Target, a YlxR domain-containing protein from Actinomycetes: MGHDAERTGPERTCVGCRKAAPRAQLLRLVREETLPGAAPRIRYDPSRSAPGRGAWIHADAQCLDLAITRGGLARSFRGAVDTGLLVGDLEELAPTTSWKR

Starting antibody Fv: VH: QVQLVQSGAEVKKPGASVKVSCKGSGYTFKNYWMHWVRQAPGQRLEWIGEIIPVDRDTKYNQKFKGRVTLTVDISASTAYMELSSLRSEDTAVYYCARESIDGEFDIWGQGTLVTVSS VL: DVVMTQSPLSLPVTPGEPASISCRSSQSLVYEKGVNLLNWYLQKPGQSPQLLIYGASNRASGVPDRFSGSGSGTDFTLKISRVEAEDVGVYYCMQILYVPPTFGQGTKVEIK

Predicted starting complex, target first:
Amino acid sequence: MGHDAERTGPERTCVGCRKAAPRAQLLRLVREETLPGAAPRIRYDPSRSAPGRGAWIHADAQCLDLAITRGGLARSFRGAVDTGLLVGDLEELAPTTSWKR
Amino acid sequence: QVQLVQSGAEVKKPGASVKVSCKGSGYTFKNYWMHWVRQAPGQRLEWIGEIIPVDRDTKYNQKFKGRVTLTVDISASTAYMELSSLRSEDTAVYYCARESIDGEFDIWGQGTLVTVSS
Amino acid sequence: DVVMTQSPLSLPVTPGEPASISCRSSQSLVYEKGVNLLNWYLQKPGQSPQLLIYGASNRASGVPDRFSGSGSGTDFTLKISRVEAEDVGVYYCMQILYVPPTFGQGTKVEIK
């Protein structure tokens, strides 16, 4: 048995490194609705409760780089995505992590 | 060694259901997404659906929506595909395949022949 | 669904000669920064598919360097620089950017 709440809490898969982790250790990303013809924007959800399907990621620049460059976001959000605002969101709203790539 | 081992061949009548198992070994089962793909005789490969083991999120090819259920038992490192209301055109080899970080299906099961006949 | 179209569908080759297979998608497969979510598989007779190329151009582990992939957007090519007897089988391209992931018709490569 034996593990603390960190290891027994609900887990999600990090969209960057693809490893399971407790949800409490992950940041939530959401799809922002866009007009037809534009790729949906991916935004950071600091509330963890914005409506719609989300993806989860470690607070780690390497995981962010993997998510952007390796297809995890497309897989989670069903197609091409626009990540142009995501780094800025994270730098502003999760500043305790260095997000430089 | 990393491998996926599937349950054995099945013969079914139209209207029945089948449940195919896929056991993973040699890797951390919960860290890889699992896919199901089929191949009818002489036909191209056709994707059925996927499941993310930890999240239990599923996506299905709309062609199969309502007839396919994907589940996992993480403690047994096993994925399952159940296909209901079988028709003769469901006769095919059914494969499980895991997905790596790069979106590649890098390891496939050996296939399970499901034959639907009167 | 994204339609994947391969050409040719049958490719008899003489051992030692090159082979080239074309794959065209009905939609761009570019994901980010030129990353193309297009894979190539080989299904040898009586076997399950095995990965050859991912991301349009990256060889999977253990795949000989006589196999190479190229292309971007909607047009992709698999090349075998010198076909060997073990290379016979059906080659498939597959896109995984859009749901459902879809496969090409297959190209059957045979030794003459």

The site is rich in arginine. In the starting model, heavy-chain Asp57 pairs with target Arg53, Glu50 with target Arg75, Glu99 with target Arg18 and Arg75, and Asp102 with target Arg70. CDR-H2 lies against the target's Glu11 to Thr13 strand, while the light chain meets a helical region around target Ile68 and Ala74 and the loop that follows.

All structures and changes in binding here come from computation, not experiment. Residues are numbered sequentially along each chain, not by an antibody scheme. Each variant is made from the working design, the best so far, and compared with it.

Q: Heavy-chain p.Asp102Arg replaces a CDR-H3 aspartate that rests against target Arg70 in a salt bridge. Which binds more strongly, the variant or the starting design?

A: The starting design, by a large predicted margin. The variant cannot be placed reliably on the target, probably because an attraction to Arg70 becomes a repulsion.

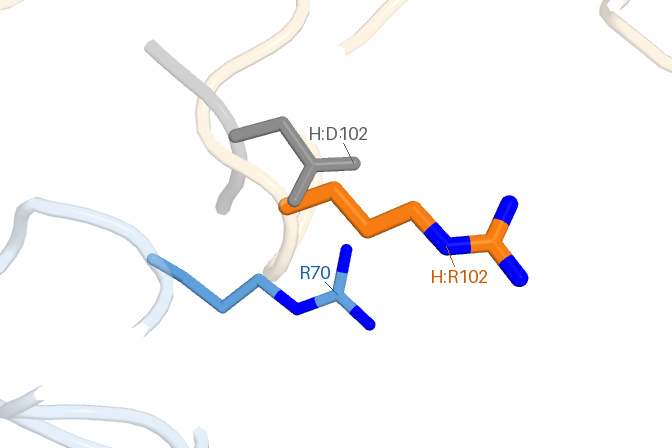
Heavy-chain p.Asp102Arg beside target Arg70, with the old side chain gray, the new one orange and the target blue. These views use one predicted model apiece and draw its polar contacts as dashes; a bond that most other predictions lack is treated as absent in the text.

Q: Heavy-chain Val54, in CDR-H2, nestles against target Glu11, Arg12 and Ala20. Would p.Val54Ile change binding?

A: Yes, predicted binding is far weaker, and no dependable complex emerges. Isoleucine adds just one carbon, which suggests that valine already fills the available space.

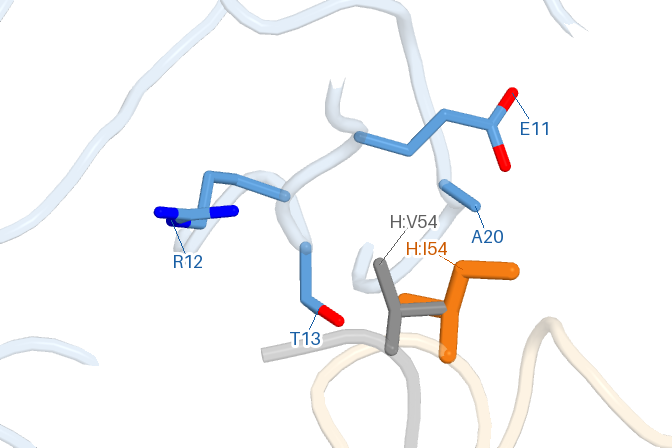
Heavy-chain p.Val54Ile with target Glu11, Arg12, Thr13 and Ala20.

Q: Heavy-chain Asp55, in CDR-H2, touches target Arg12 and hydrogen-bonds to the backbone and side chain of target Thr13. Is binding preserved with p.Asp55His?

A: No, it is predicted to fall sharply, leaving the binding mode uncertain. A mostly neutral ring probably cannot reproduce the carboxylate's hydrogen bonds or its attraction to this basic surface.

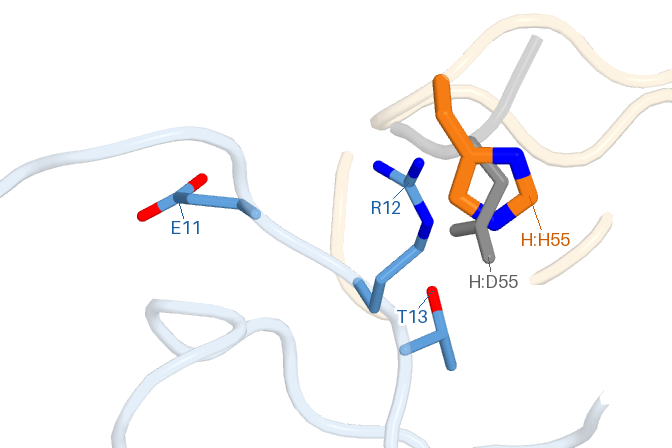
Heavy-chain p.Asp55His with target Glu11, Arg12 and Thr13.

Q: Light-chain Pro101, in CDR-L3, makes no lasting contact with the target. Would binding strengthen with p.Pro101Leu?

A: Yes, it is predicted to, and the mutation joins the working design. Leucine makes no persistent contact here either, although heavy-chain Ile52 now touches target Thr13. The benefit may be indirect, through loop shape or the fit between the antibody's chains.

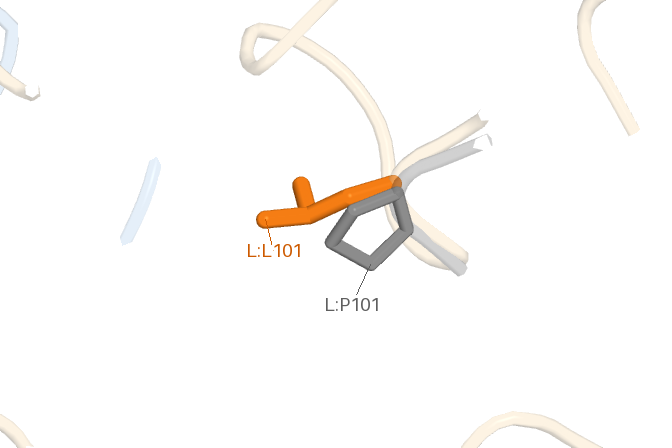
Light-chain p.Pro101Leu, with no target residue near enough to draw.

Q: Heavy-chain p.Val54Arg replaces the valine lying against target Glu11, Arg12 and Ala20. How does it rank against the working design?

A: The working design is predicted to bind far more strongly, and the variant has no trustworthy placement. Arginine could in principle pair with Glu11 but, like isoleucine, is probably too large.

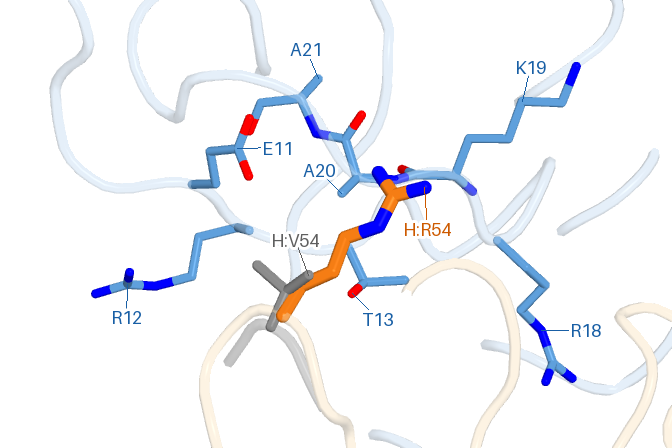
Heavy-chain p.Val54Arg overlaid on the earlier design's pose, with target Glu11 to Thr13 and Arg18 to Ala21.

Q: Heavy-chain Asp55 touches target Arg12 and Thr13 and hydrogen-bonds to the latter. Would p.Asp55Glu alter binding?

A: Essentially not, by prediction, so aspartate stays. Glutamate keeps the Thr13 hydrogen bonds and the Arg12 contact, although some packing elsewhere is lost. The carboxylate seems to matter more than the exact length.

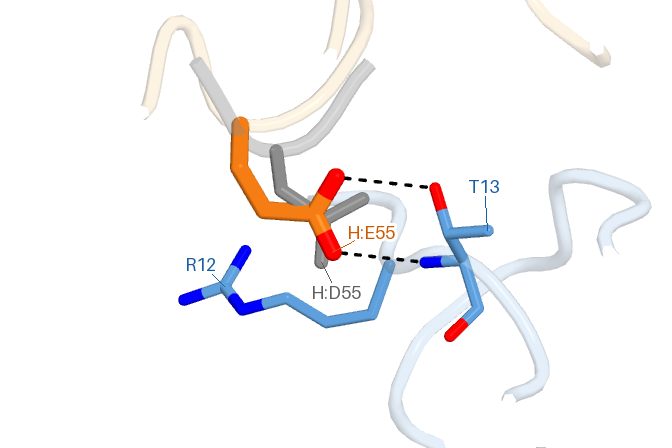
Heavy-chain p.Asp55Glu with target Arg12 and Thr13.

Q: Heavy-chain Asp57, in CDR-H2, forms a salt bridge with target Arg53. Does binding survive p.Asp57Pro?

A: Yes, predicted binding is about the same, and the mutation is not kept. Proline only grazes Arg53, and heavy-chain Asp55 loses its bond to the target Thr13 side chain. A new salt bridge between heavy-chain Glu50 and target Arg78 may help compensate.

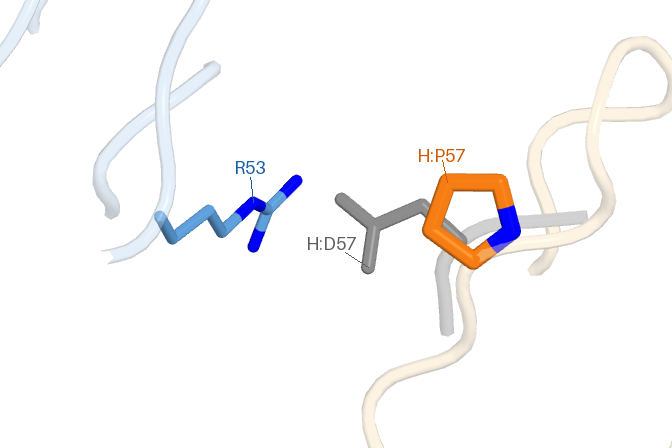
Heavy-chain p.Asp57Pro with target Arg53.

Q: Light-chain Tyr98, in CDR-L3, rests on target Gly79. Would p.Tyr98Ser make binding stronger?

A: No, computed binding stays about level, and tyrosine remains. Serine has no sustained contact with the target, so the ring probably contributes little.

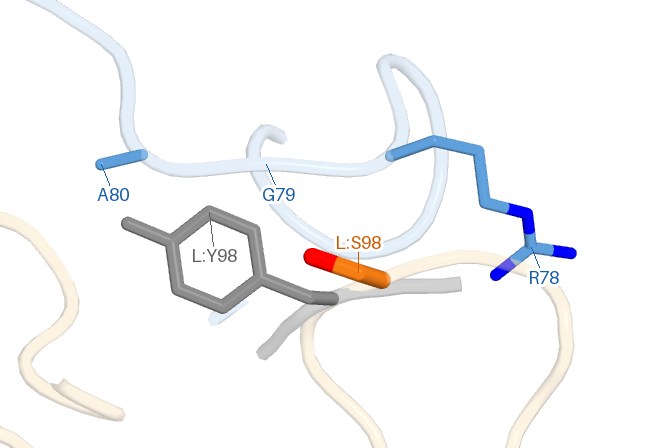
Light-chain p.Tyr98Ser with target Arg78, Gly79 and Ala80.

Q: Heavy-chain Asn31, in CDR-H1, touches target Lys19 and hydrogen-bonds to the target Ala20 backbone. Which binds more strongly, p.Asn31Met or the working design?

A: Neither, by prediction, so asparagine stays. Methionine keeps the Lys19 contact but loses the hydrogen bond. That bond may be worth little, or new salt bridges from heavy-chain Glu50 and Glu99 to target Arg78 may offset it.

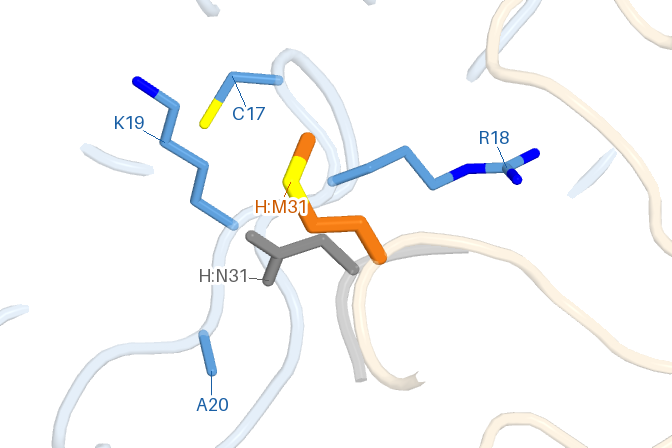
Heavy-chain p.Asn31Met with target Cys17, Arg18, Lys19 and Ala20.

Q: Heavy-chain Gly103, in CDR-H3, just brushes target Arg75. Would p.Gly103Trp make any difference to binding?

A: Yes, predicted binding is weaker. This is despite tryptophan contacting target Arg70, Gly71, Gly72 and Arg75 and hydrogen-bonding to the Arg70 backbone. Heavy-chain Asp102 loses its packing against Arg70, so the bulky ring may disturb a more valuable neighbor.

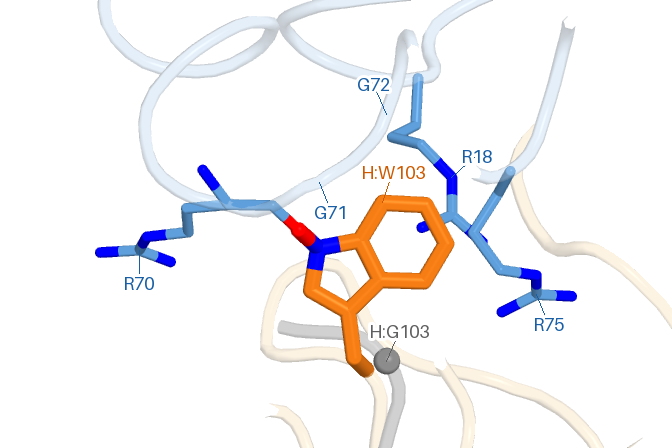
Heavy-chain p.Gly103Trp with target Arg18, Arg70, Gly71, Gly72 and Arg75.

Q: Heavy-chain p.Asp55Leu replaces the aspartate that touches target Arg12 and hydrogen-bonds to target Thr13. Is binding maintained?

A: No, it is predicted to be greatly reduced, with no credible bound arrangement. Leucine roughly matches aspartate in shape, but its side chain has no charge and cannot hydrogen-bond. Together with histidine and glutamate, it points to a need for a carboxylate.

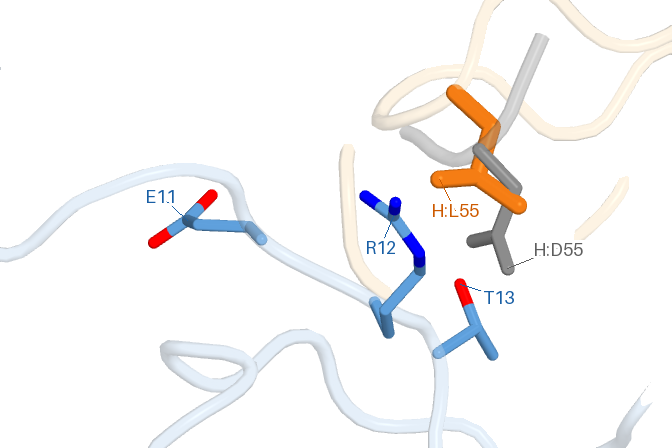
Heavy-chain p.Asp55Leu with target Glu11, Arg12 and Thr13.

Q: Light-chain Val99, in CDR-L3, lies against target Arg78. If the antibody carried p.Val99Ser, would it bind more strongly?

A: Yes, predicted binding improves, and serine is carried forward. It still touches Arg78, which gains a salt bridge with heavy-chain Glu50. Hydrogen bonds also appear between the heavy-chain Ile101 backbone and target Arg75, and between light-chain Tyr31 and the target Ile68 backbone. A smaller, polar neighbor may accommodate Arg78 better, but these contacts also arise in variants that bring no gain, so they do not fully explain the result.

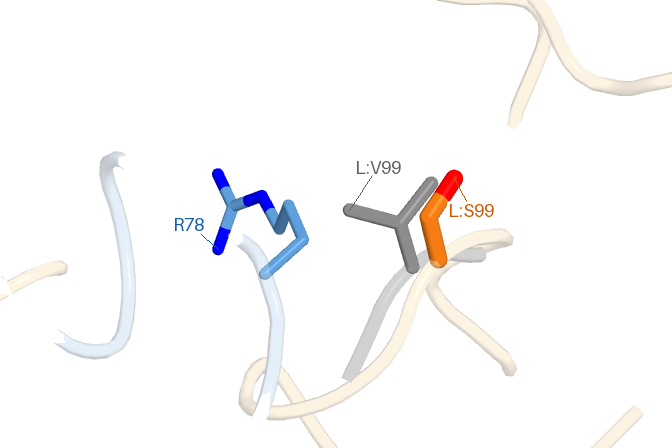
Light-chain p.Val99Ser with target Arg78.

Q: Heavy-chain Ile101, in CDR-H3, sits against target Cys17, Arg18 and Leu66, with its backbone bonded to target Arg75. How does p.Ile101Lys rank against the working design?

A: They look equivalent in the prediction, and isoleucine stays. Lysine keeps all these contacts, probably because its hydrocarbon stem can stand in for isoleucine and the backbone bond needs no particular side chain.

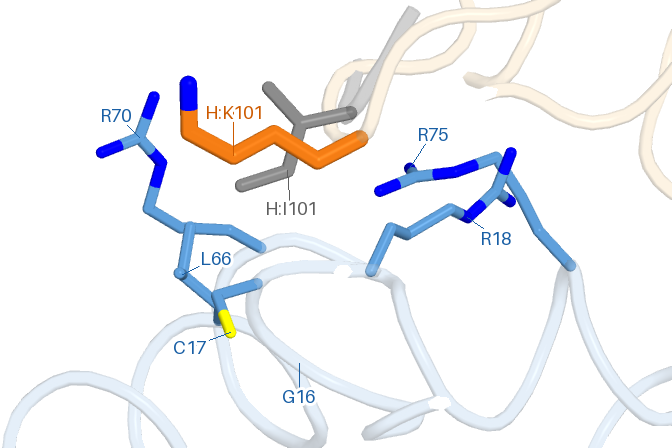
Heavy-chain p.Ile101Lys with target Cys17, Arg18, Leu66 and Arg75.

Q: Heavy-chain p.Ser100Thr/light-chain p.Tyr31Val changes CDR-H3 and CDR-L1 together. The serine skims target Arg18 and Arg75, while the tyrosine contacts target Ile68, Gly71, Ala74 and Val81 and hydrogen-bonds to the Ile68 backbone. Would binding differ?

A: Yes, it is predicted to be stronger, and both mutations enter the working design. The threonine's backbone hydrogen-bonds to target Arg18, and the valine touches target Ala74 and Ala80. Light-chain Glu32 gains a bond to the target Thr83 backbone, though it also nears the like-charged target Asp82. The smaller valine may let CDR-L1 settle differently, but neither mutation can be credited alone.

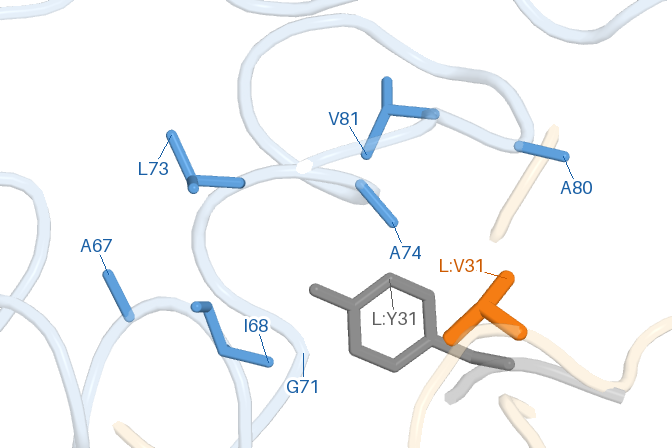
Light-chain p.Tyr31Val with target Ile68, Gly71, Ala74, Ala80 and Val81.

Q: Heavy-chain p.Gly103Pro/light-chain p.Val35Tyr replaces the glycine that grazes target Arg75 and a CDR-L1 valine touching target Thr69. Is binding preserved?

A: Yes, predicted binding is essentially unchanged, and neither mutation is kept. Proline rests against target Arg75 and tyrosine against target Arg70, while salt bridges rearrange elsewhere. Compact proline may fit more easily than tryptophan, although the paired mutations could mask each other's effects.

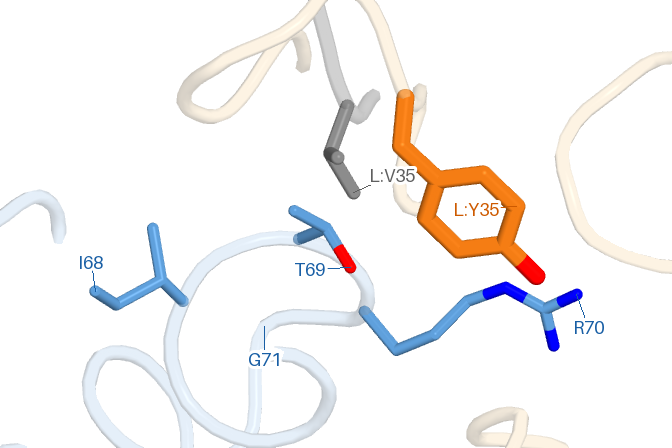
Light-chain p.Val35Tyr with target Ile68, Thr69, Arg70 and Gly71.

Q: Light-chain p.Val35Ile enlarges that same valine beside target Thr69. Would binding get stronger?

A: No, it is expected to stay about the same, so valine remains. Isoleucine touches the same threonine and no other contact changes, suggesting room for an extra carbon but no benefit from it.

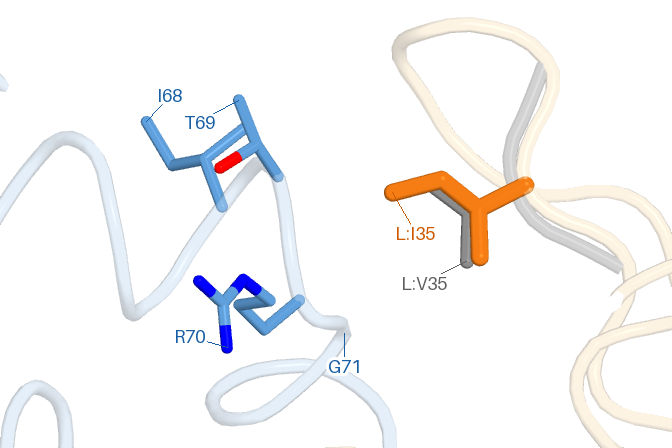
Light-chain p.Val35Ile with target Ile68, Thr69, Arg70 and Gly71.

Q: Light-chain p.Tyr98Val removes the ring lying on target Gly79. Which binds more strongly, this variant or the working design?

A: Neither has a predicted edge, and tyrosine stays. Valine scarcely reaches target Arg78, and light-chain Leu97 loses contact with target Ala74. As with serine, the ring seems dispensable.

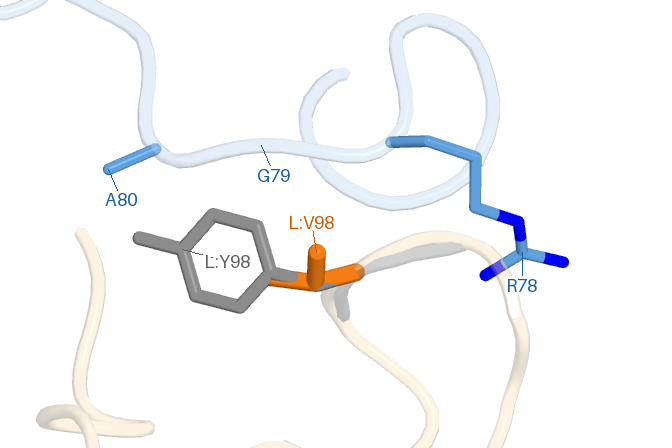
Light-chain p.Tyr98Val with target Arg78, Gly79 and Ala80.

The best design carries heavy-chain p.Ser100Thr and light-chain p.Tyr31Val/p.Val99Ser/p.Pro101Leu. It is predicted to bind far better than the start, and its interface is modelled with confidence.

Final sequence: VH: QVQLVQSGAEVKKPGASVKVSCKGSGYTFKNYWMHWVRQAPGQRLEWIGEIIPVDRDTKYNQKFKGRVTLTVDISASTAYMELSSLRSEDTAVYYCARETIDGEFDIWGQGTLVTVSS VL: DVVMTQSPLSLPVTPGEPASISCRSSQSLVVEKGVNLLNWYLQKPGQSPQLLIYGASNRASGVPDRFSGSGSGTDFTLKISRVEAEDVGVYYCMQILYSPLTFGQGTKVEIK

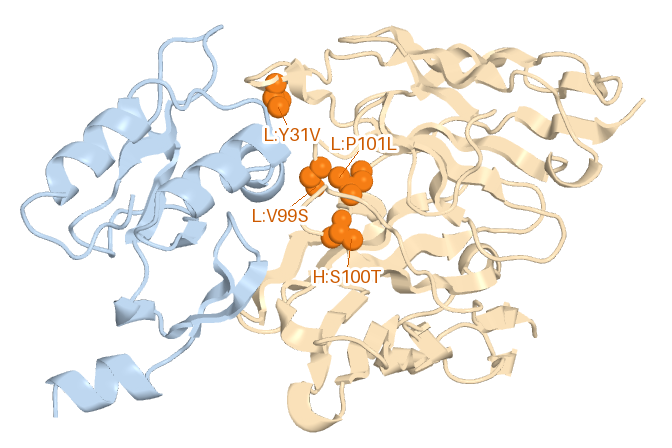
The final complex, with the target pale blue, the antibody pale orange and side chains that differ from the start as orange spheres.

Against this target, the predictions favor an acidic heavy chain facing the arginines. In the final model, heavy-chain Asp102 pairs with target Arg70, heavy-chain Glu99 with target Arg18, Arg75 and Arg78, and heavy-chain Glu50 with target Arg78, though no variant tests those glutamates. At the target's Glu11 to Thr13 strand, the preference is for compact valine at heavy-chain 54 and a carboxylate, aspartate or glutamate, at heavy-chain 55.

Around target Arg78, the predictions favor small, polar serine at light-chain 99 and leucine at light-chain 101, both of which touch it in the final model. Light-chain Val31 and heavy-chain Thr100 are favored as a pair. Heavy-chain 31, 57 and 101 and light-chain 35 and 98 tolerate the substitutions tried without gaining from them. The predictions argue against a positive charge at heavy-chain 102, extra bulk at heavy-chain 54, loss of the acid at heavy-chain 55 and a large aromatic ring at heavy-chain 103, even when that ring adds contacts.